Student: The target is tellurite resistance protein TerB from Cytophagales.

Target sequence: MLDFQKKKQLGILVKIAMVDDEFADEERATIAKISSRYGATPQELEEIINSPTINESLAPMTMVEKMNFMMDCMLVILADNMVTSSEEYFARQIAGKLGFRQEVIAFLIENKEVERDQMRELMIPYLIPGH

Starting minibinder sequence: MSEKTLELIEDLRLLHLTKAYLARQMLKIVREGINSDGAEAELKQLLRQYGGVEREIPETIVAIVESQIEWIRRNQ

Modelled complex:
């Protein structure tokens, strides 16, 4: 069962996948895998997909939570190995809201094969520490 | 321990790595001896960021300890 913060995060991931009004099979499969890791039921995921969310504010996040969420955004964007300009632009807006330098998006795309624990260390130069 | 506590421990590790990174960047500029307006601005920004990380570290330690104490109480 999803907590409130994870529900909002999953909603944002769905919005990324649907930015070009197409919900590709690869993106749907990737979101299903991420939603399962978040503890979502299939019914909770379908509700989020079918219920447009207008107010997508996130509660304060730890450094690890920010890094993990940014990496999950990139998993969705890279699901079919094609990155659209709309997806990349949207990802940069999310990165900025999370406190990352926008260059992190290009870095994550170029280094998509790096293991998650190592990727978090490599993301440190891109994170702008703040309150 | 709980999953929350594991995440906080990783966050603390990354905060320490970030602090070390910021210190190295500042020292790099100092060692290069560059006397420019760009160097002054960059050092001030790095120092401000360093101070932010310094504030977060003790808060994270408290959060870890409180989370573990709660876990102990629930598992007695």
């Amino acid at each position: 069962m999803l907590d409130f913060q994870k529900k909002k995060q999953l909603g944002i991931l769905v919005k990324i996948a649907m930015v070009d009004d197409e919900f590709a099979d690869e993106e749907r499969a990737t979101i299903a895998k991420i939603s399962s890791r978040y503890g979502a039921t299939p019914q909770e995921l379908e509700e989020i997909i079918n219920s447009p969310t207008i107010n997508e504010s996130l509660a304060p996040m730890t450094m690890v939570e920010k890094m993990n969420f940014m990496m999950d955004c990139m998993l969705v964007i890279l699901a079919d190995n094609m990155v659209t300009s709309s997806e990349e632009y949207f990802a940069r807006q999310i990165a900025g809201k999370l406190g990352f330098r926008q260059e992190v998006i290009a870095f994550l795309i170029e280094n998509k094969e790096v293991e998650r624990d190592q990727m978090r260390e490599l993301m440190i130069p891109y994170l702008i520490p703040g309150h | 321990m709980s999953e929350k506590t594991l995440e906080l421990i990783e966050d603390l590790r990354l905060l320490h790595l970030t602090k070390a990174y910021l210190a190295r960047q500042m020292l790099k500029i100092v060692r290069e001896g560059i006397n420019s307006d760009g160097a002054e601005a960059e050092l001030k920004q790095l120092l401000r960021q360093y101070g932010g990380v310094e504030r977060e570290i003790p808060e994270t330690i408290v959060a870890i300890v409180e989370s573990q104490i709660e876990w102990i109480r629930r598992n007695q």

The structures and binding outcomes here are all predictions, with no experimental measurements behind them.

Following D37P, how does the binder compare with the starting design, our first template?

Tutor: It is predicted to bind comparably, so the template stays. Position 37 lies in the binder's second helix, and neither aspartate nor proline makes lasting contact with the target. Proline often disrupts helices, but this spot seems to tolerate it.

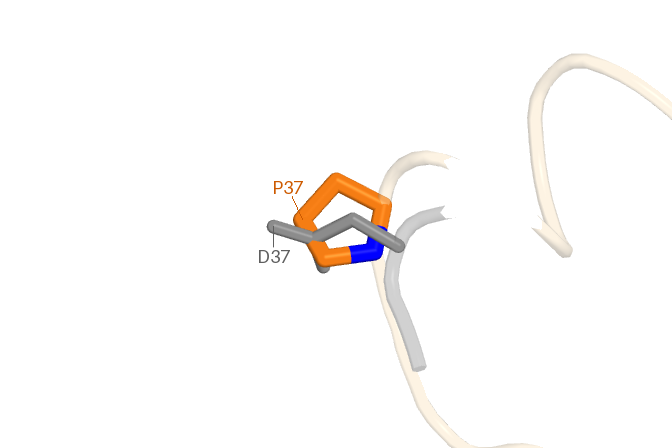
D37P is shown with the old side chain in gray and the new one in orange; target residues, blue in the close-ups, are too distant to appear here. Dashes in these pictures mark polar contacts in a single prediction; the discussion ignores those that don't recur across predictions.

Student: Tell me whether Y21D affects how the binder binds the target.

Tutor: It seems to: predicted binding weakens. Y21, in the binder's first helix, rests against the target's I124 and P125. With aspartate, the binder can't be placed reliably. A short, charged side chain is probably a poor substitute for an aromatic ring on that nonpolar patch.

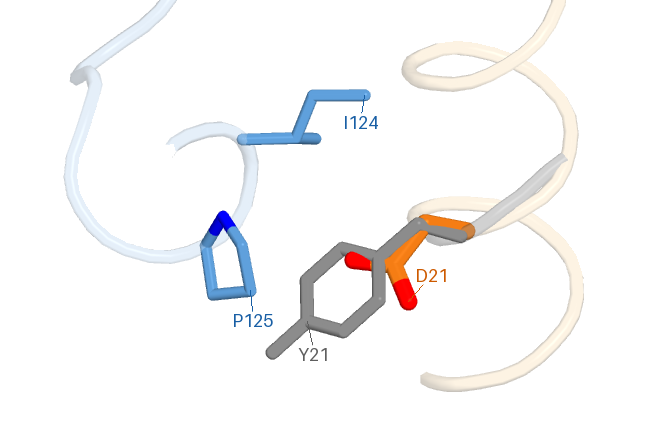
Y21D is shown beside the target's I124 and P125.

Student: Is T18L likely to make the binder stickier?

Tutor: No, predicted binding is about unchanged, and threonine stays. T18 in the first helix contacts the target's I124, while leucine also reaches its L127 and P129. Touching more of the target brings no clear benefit here.

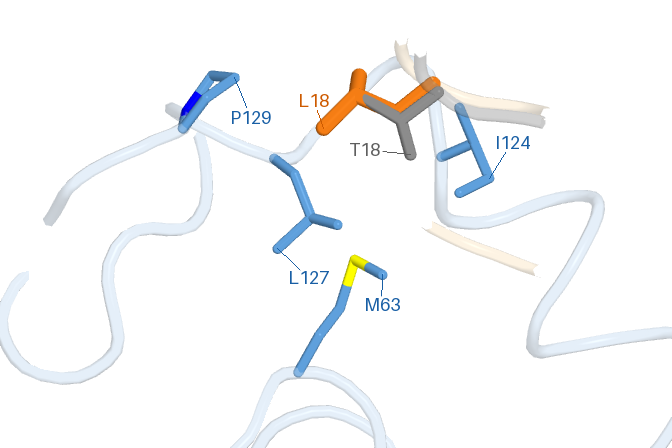
T18L is shown with the target's M63, I124, L127 and P129.

Student: What consequence does L14N have for binding?

Tutor: Binding is predicted to become much weaker. L14 in the first helix lies against the target's R120, E121 and I124, and the variant has no dependable binding arrangement. Even charged residues have nonpolar stretches in their side chains. Leucine probably covers these and the isoleucine in a way that polar asparagine cannot.

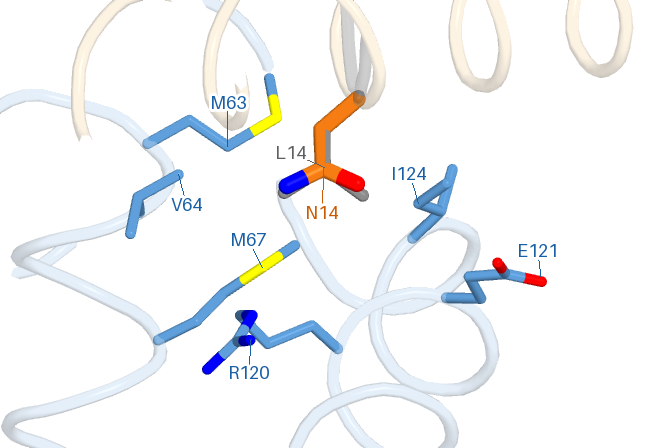
The L14N variant is laid onto the template's pose, with the target's M63, V64, M67, R120, E121 and I124.

Student: Does L15W help or hurt?

Tutor: It hurts, in the prediction. L15 in the first helix meets the target's M63, and with tryptophan the binder's placement becomes uncertain. Both side chains are hydrophobic, so the likely problem is fitting a large, rigid ring where leucine sits.

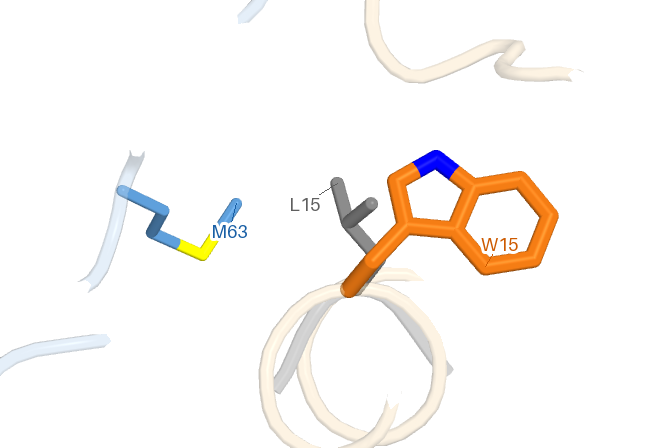
L15W is shown next to the target's M63.

Student: With T18F, would the binder hold the target more firmly?

Tutor: No, it is expected to hold about as firmly as before. Phenylalanine keeps threonine's contact with the target's I124 and adds its M63 and L127, but the binder's L14 loses touch with I124. The gain and loss may cancel, and the template stays.

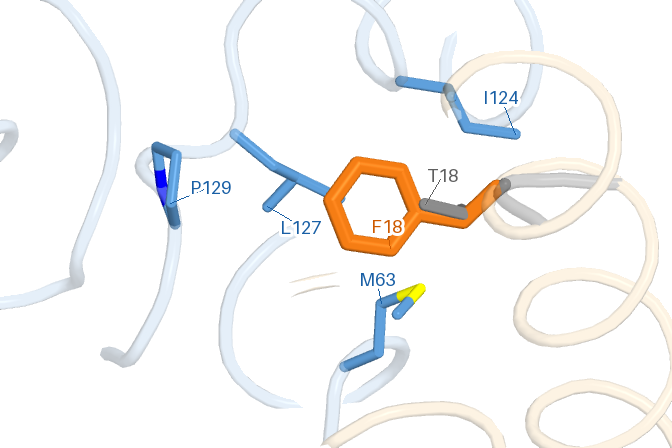
T18F is shown among the target's M63, I124, L127 and P129.

Student: Following Q45L, how does the binder compare with the template?

Tutor: It is predicted to bind far better, and this variant becomes the template. Q45 in the second helix has no stable contact, whereas leucine settles against P129 and G130 in a target loop. Proline's ring offers a nonpolar surface that plausibly suits leucine.

Contacts also change along the binder's first helix. The salt bridge to the target's R120 passes from E10 to D11, and E10 moves from the target's V64 to its D117. The binder's L15 picks up V64, while its R13 lies less closely against the target's E121. These adjustments may contribute to the gain.

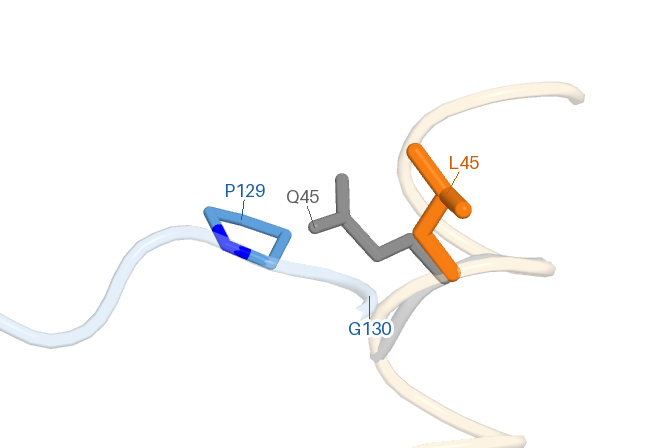
Q45L is shown with the target's P129 and G130, with the old binder laid onto the new pose.

Student: Tell me whether L46E affects binding.

Tutor: It seems to: modelled binding weakens. Both leucine and glutamate at this second-helix position touch the target's P129, so the contacts alone don't explain it. One possibility is that the charged group is partly shielded from water beside the proline, with nothing to compensate.

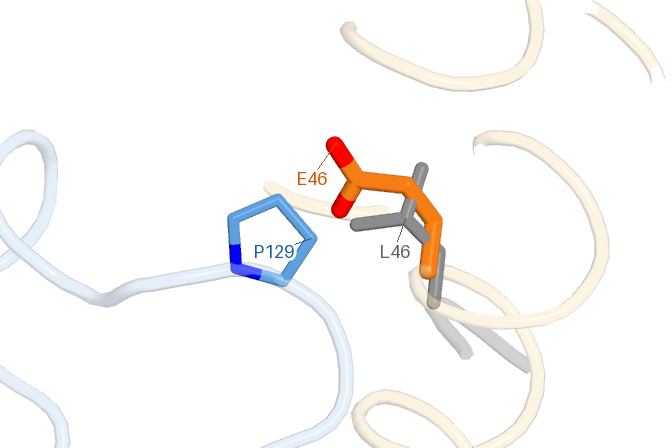
L46E is shown beside the target's P129.

Student: Is L17V likely to make the binder stickier?

Tutor: No, computed binding stays about level, so leucine remains. L17 in the first helix leans on the target's E121. Valine touches the target's I124 instead, while the binder's L14 takes up contact with E121. It looks like an even trade.

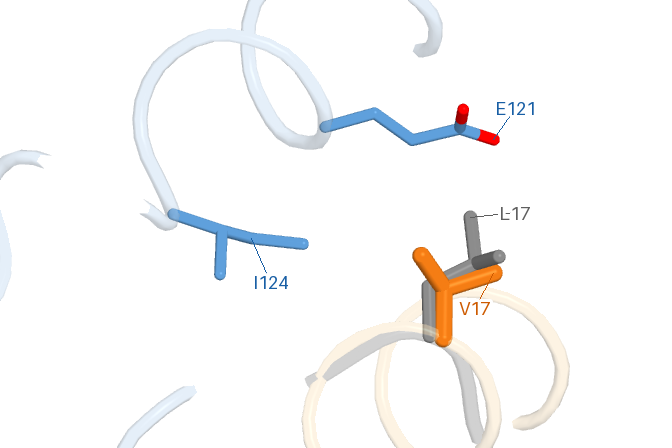
L17V is shown with the target's E121 and I124.

Student: What consequence does E56L have?

Tutor: Predicted binding becomes far weaker. E56 in the second helix nestles against the target's T62 and M63, hydrogen bonding to T62 and to the backbone of M63 and V64. A target helix begins there, and exposed backbone NH groups at a helix's start are good partners for a carboxylate.

Leucine's side chain cannot form those bonds and finds no lasting contact. The binder shifts, its E10 replaces D11 in the salt bridge to the target's R120, and its L14 leaves the target's M67. The binder's E7 also ends up near the target's similarly charged E65.

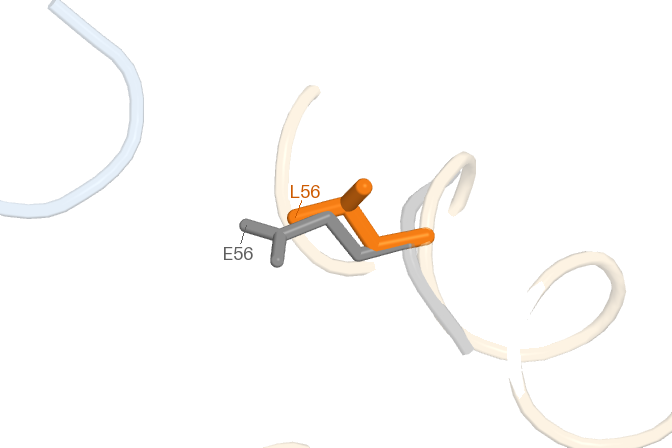
E56L is shown with the old binder laid onto the new pose and no target residue near enough to draw.

Student: Does E56M help or hurt?

Tutor: It hurts predicted binding badly. Methionine loses the hydrogen bonds to the target's T62, M63 and V64 and only grazes its G130. The binder shifts again, separating its D11 from the target's R120 and its L14 from the target's M67. A long, flexible side chain apparently cannot stand in for the carboxylate.

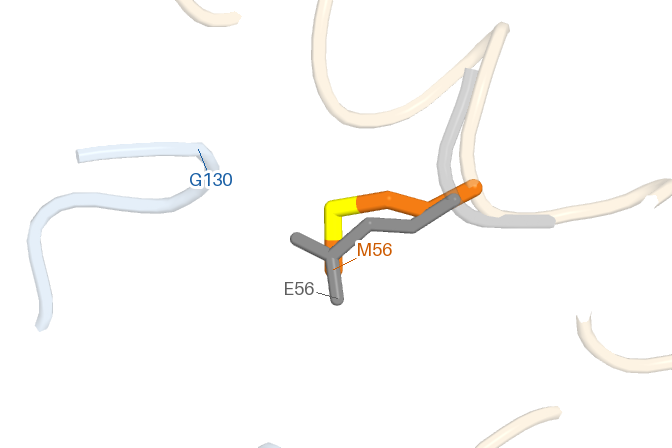
E56M is shown near the target's G130, with the old binder laid onto the new pose.

Student: With T18V, would the binder hold on more firmly?

Tutor: Yes, more firmly by prediction, and T18V joins Q45L in the template. In the outgoing template, T18 touches the target's M63 and I124, and valine has the same partners. Valine keeps threonine's branched shape but replaces its hydroxyl with a methyl, which probably suits these nonpolar neighbours. The larger leucine and phenylalanine give no gain, suggesting that size matters too, though those variants come from the starting design.

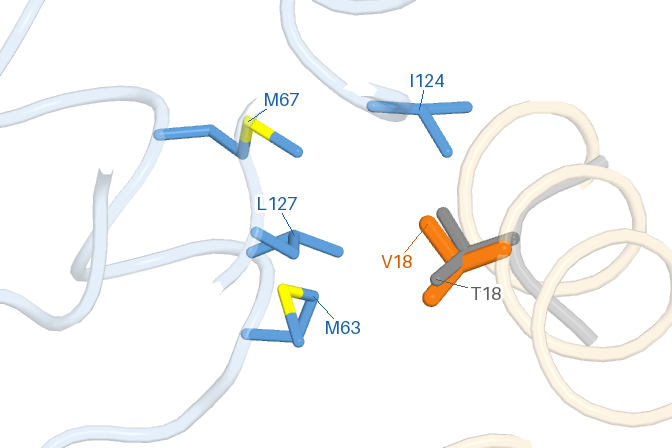
T18V is shown among the target's M63, M67, I124 and L127.

Student: Following L46Y, how does the binder compare with the template?

Tutor: It binds comparably in the model, so leucine stays. Tyrosine keeps the contact with the target's P129, and the binder's Q49 gains one with the target's M63. Taken with L46E, this suggests that position 46 accepts an aliphatic or aromatic surface more readily than a negative charge.

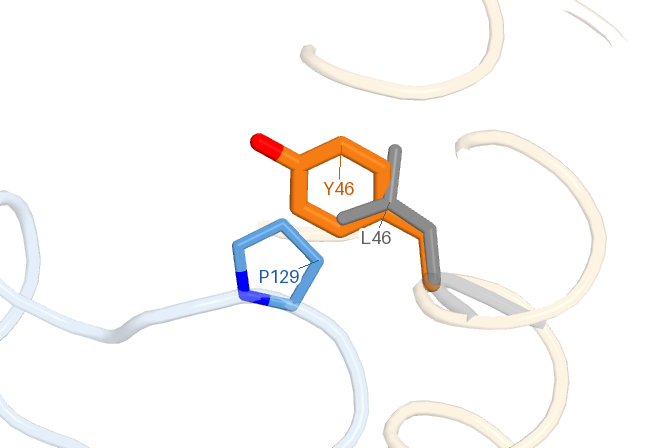
L46Y is shown next to the target's P129.

Student: Tell me whether E56L affects binding now that the template carries V18.

Tutor: It seems to: predicted binding again weakens sharply. This time leucine still touches the target's T62, but the hydrogen bonds are gone, and the binder's L15 loses the target's M63. This supports the idea that glutamate's value lies in its hydrogen bonding.

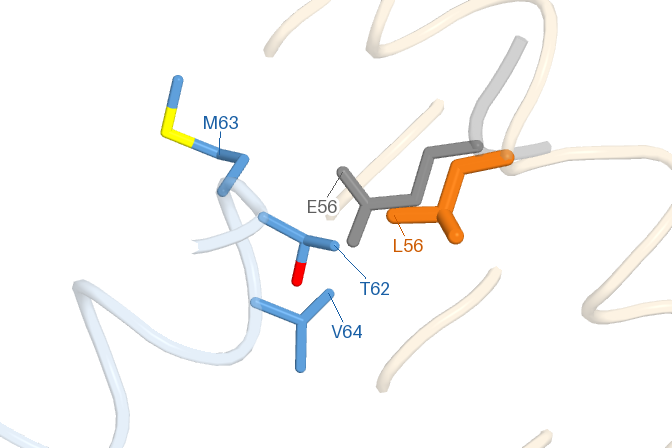
E56L is shown with the target's T62, M63 and V64.

Student: Is E42K likely to make the binder stickier?

Tutor: No, binding is expected to stay much the same, and the mutation isn't kept. Either residue at this second-helix position only brushes the target's P129. With no charged partner in contact, reversing the charge probably has little to act on.

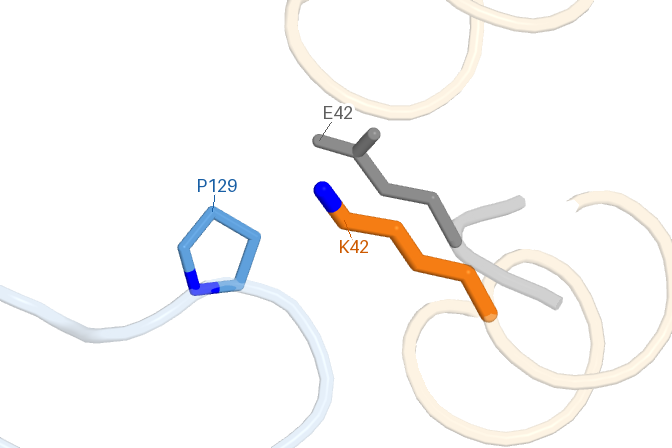
E42K is shown near the target's P129.

Student: What consequence does D11Y have?

Tutor: Computed binding becomes much weaker. D11 in the first helix touches the target's V64 and forms a salt bridge with its R120. With tyrosine, no convincing bound arrangement emerges. Lost charge, added bulk or both could be responsible.

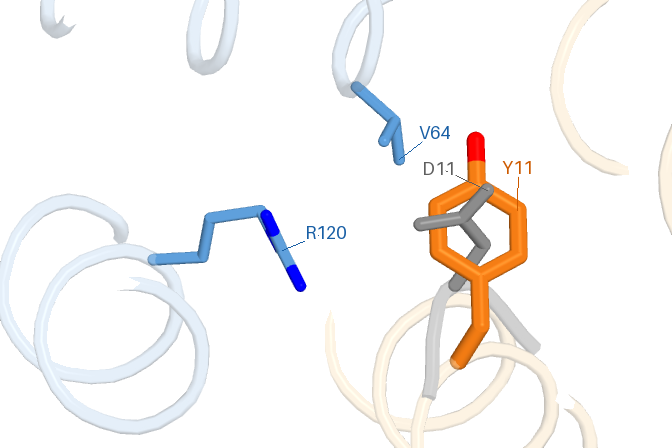
D11Y is shown with the target's V64 and R120.

Student: Does L17K help or hurt?

Tutor: Neither, according to the prediction, so the template stands. Lysine preserves leucine's contact with the target's E121 and adds a salt bridge to it. Pairing charges means giving up some of their interactions with water, which may be why this bridge brings no clear gain.

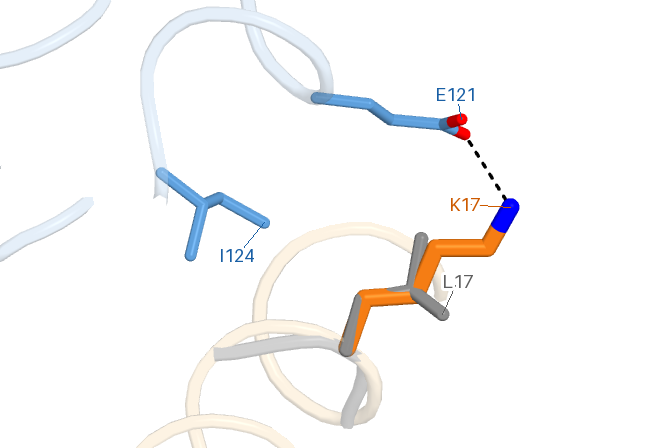
L17K is shown beside the target's E121 and I124.

Student: With R13N, would the binder hold on more firmly?

Tutor: No, about as firmly as before in the model, and arginine stays. The salt bridge from R13 in the first helix to the target's E121 gives way to a hydrogen bond from asparagine, and the binder's L14 gains contact with E121. That bridge appears replaceable.

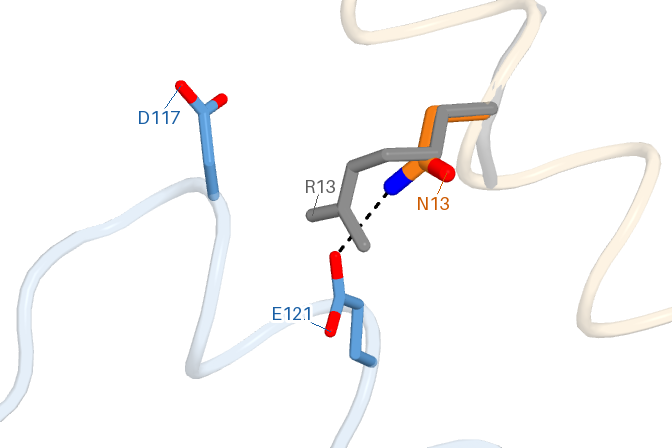
R13N is shown with the target's D117 and E121.

Student: Following D11M, how does the binder compare with the template?

Tutor: It is predicted to bind far worse. Methionine still touches the target's V64 but cannot form the salt bridge to its R120. The binder's E7 pairs with R120 instead, while coming close to the target's negatively charged D117. The binder's L14 also trades the target's M67 and I124 for E121. Together with D11Y, this suggests that aspartate both pairs with R120 and helps keep the first helix seated.

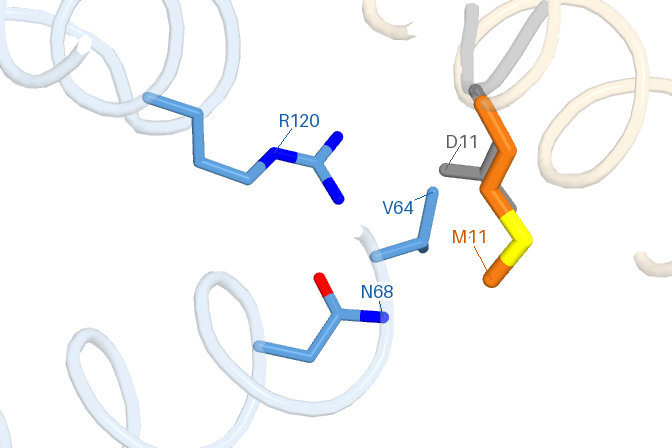
D11M is shown with the target's V64, N68 and R120.

Student: Which design comes out best overall?

Tutor: The template carrying Q45L and T18V, which is predicted to bind far better than the starting design and has a confidently modelled interface.

Final sequence: MSEKTLELIEDLRLLHLVKAYLARQMLKIVREGINSDGAEAELKLLLRQYGGVEREIPETIVAIVESQIEWIRRNQ

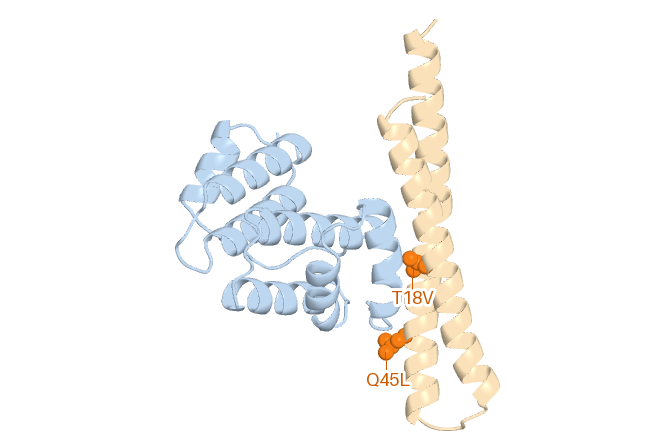
The final complex is shown with the target in pale blue, the binder in pale orange and the side chains changed by T18V and Q45L as orange spheres.

Student: What does this target want from a binder?

Tutor: The predictions favor a well-fitted hydrophobic face with specific acidic anchors. On the binder's first helix, L14, L15, V18 and Y21 together cover the target's M63, V64, M67, I124 and P125. Of the residues tried, the predictions prefer leucine at 14 and 15, compact valine at 18 and aromatic tyrosine at 21. On the second helix, they favor leucine at 45 against the target's P129 and G130, with leucine or tyrosine beside it at 46.

The anchors are the binder's D11, paired with the target's R120, and its E56, hydrogen bonded to the target's T62 and the backbone of M63 and V64. Binder positions 13, 17, 37 and 42 look more forgiving. For predicted binding, avoid replacing either anchor with a hydrophobic residue, putting a small polar residue at 14, introducing a negative charge at 21 or 46, or placing something as bulky as tryptophan at 15.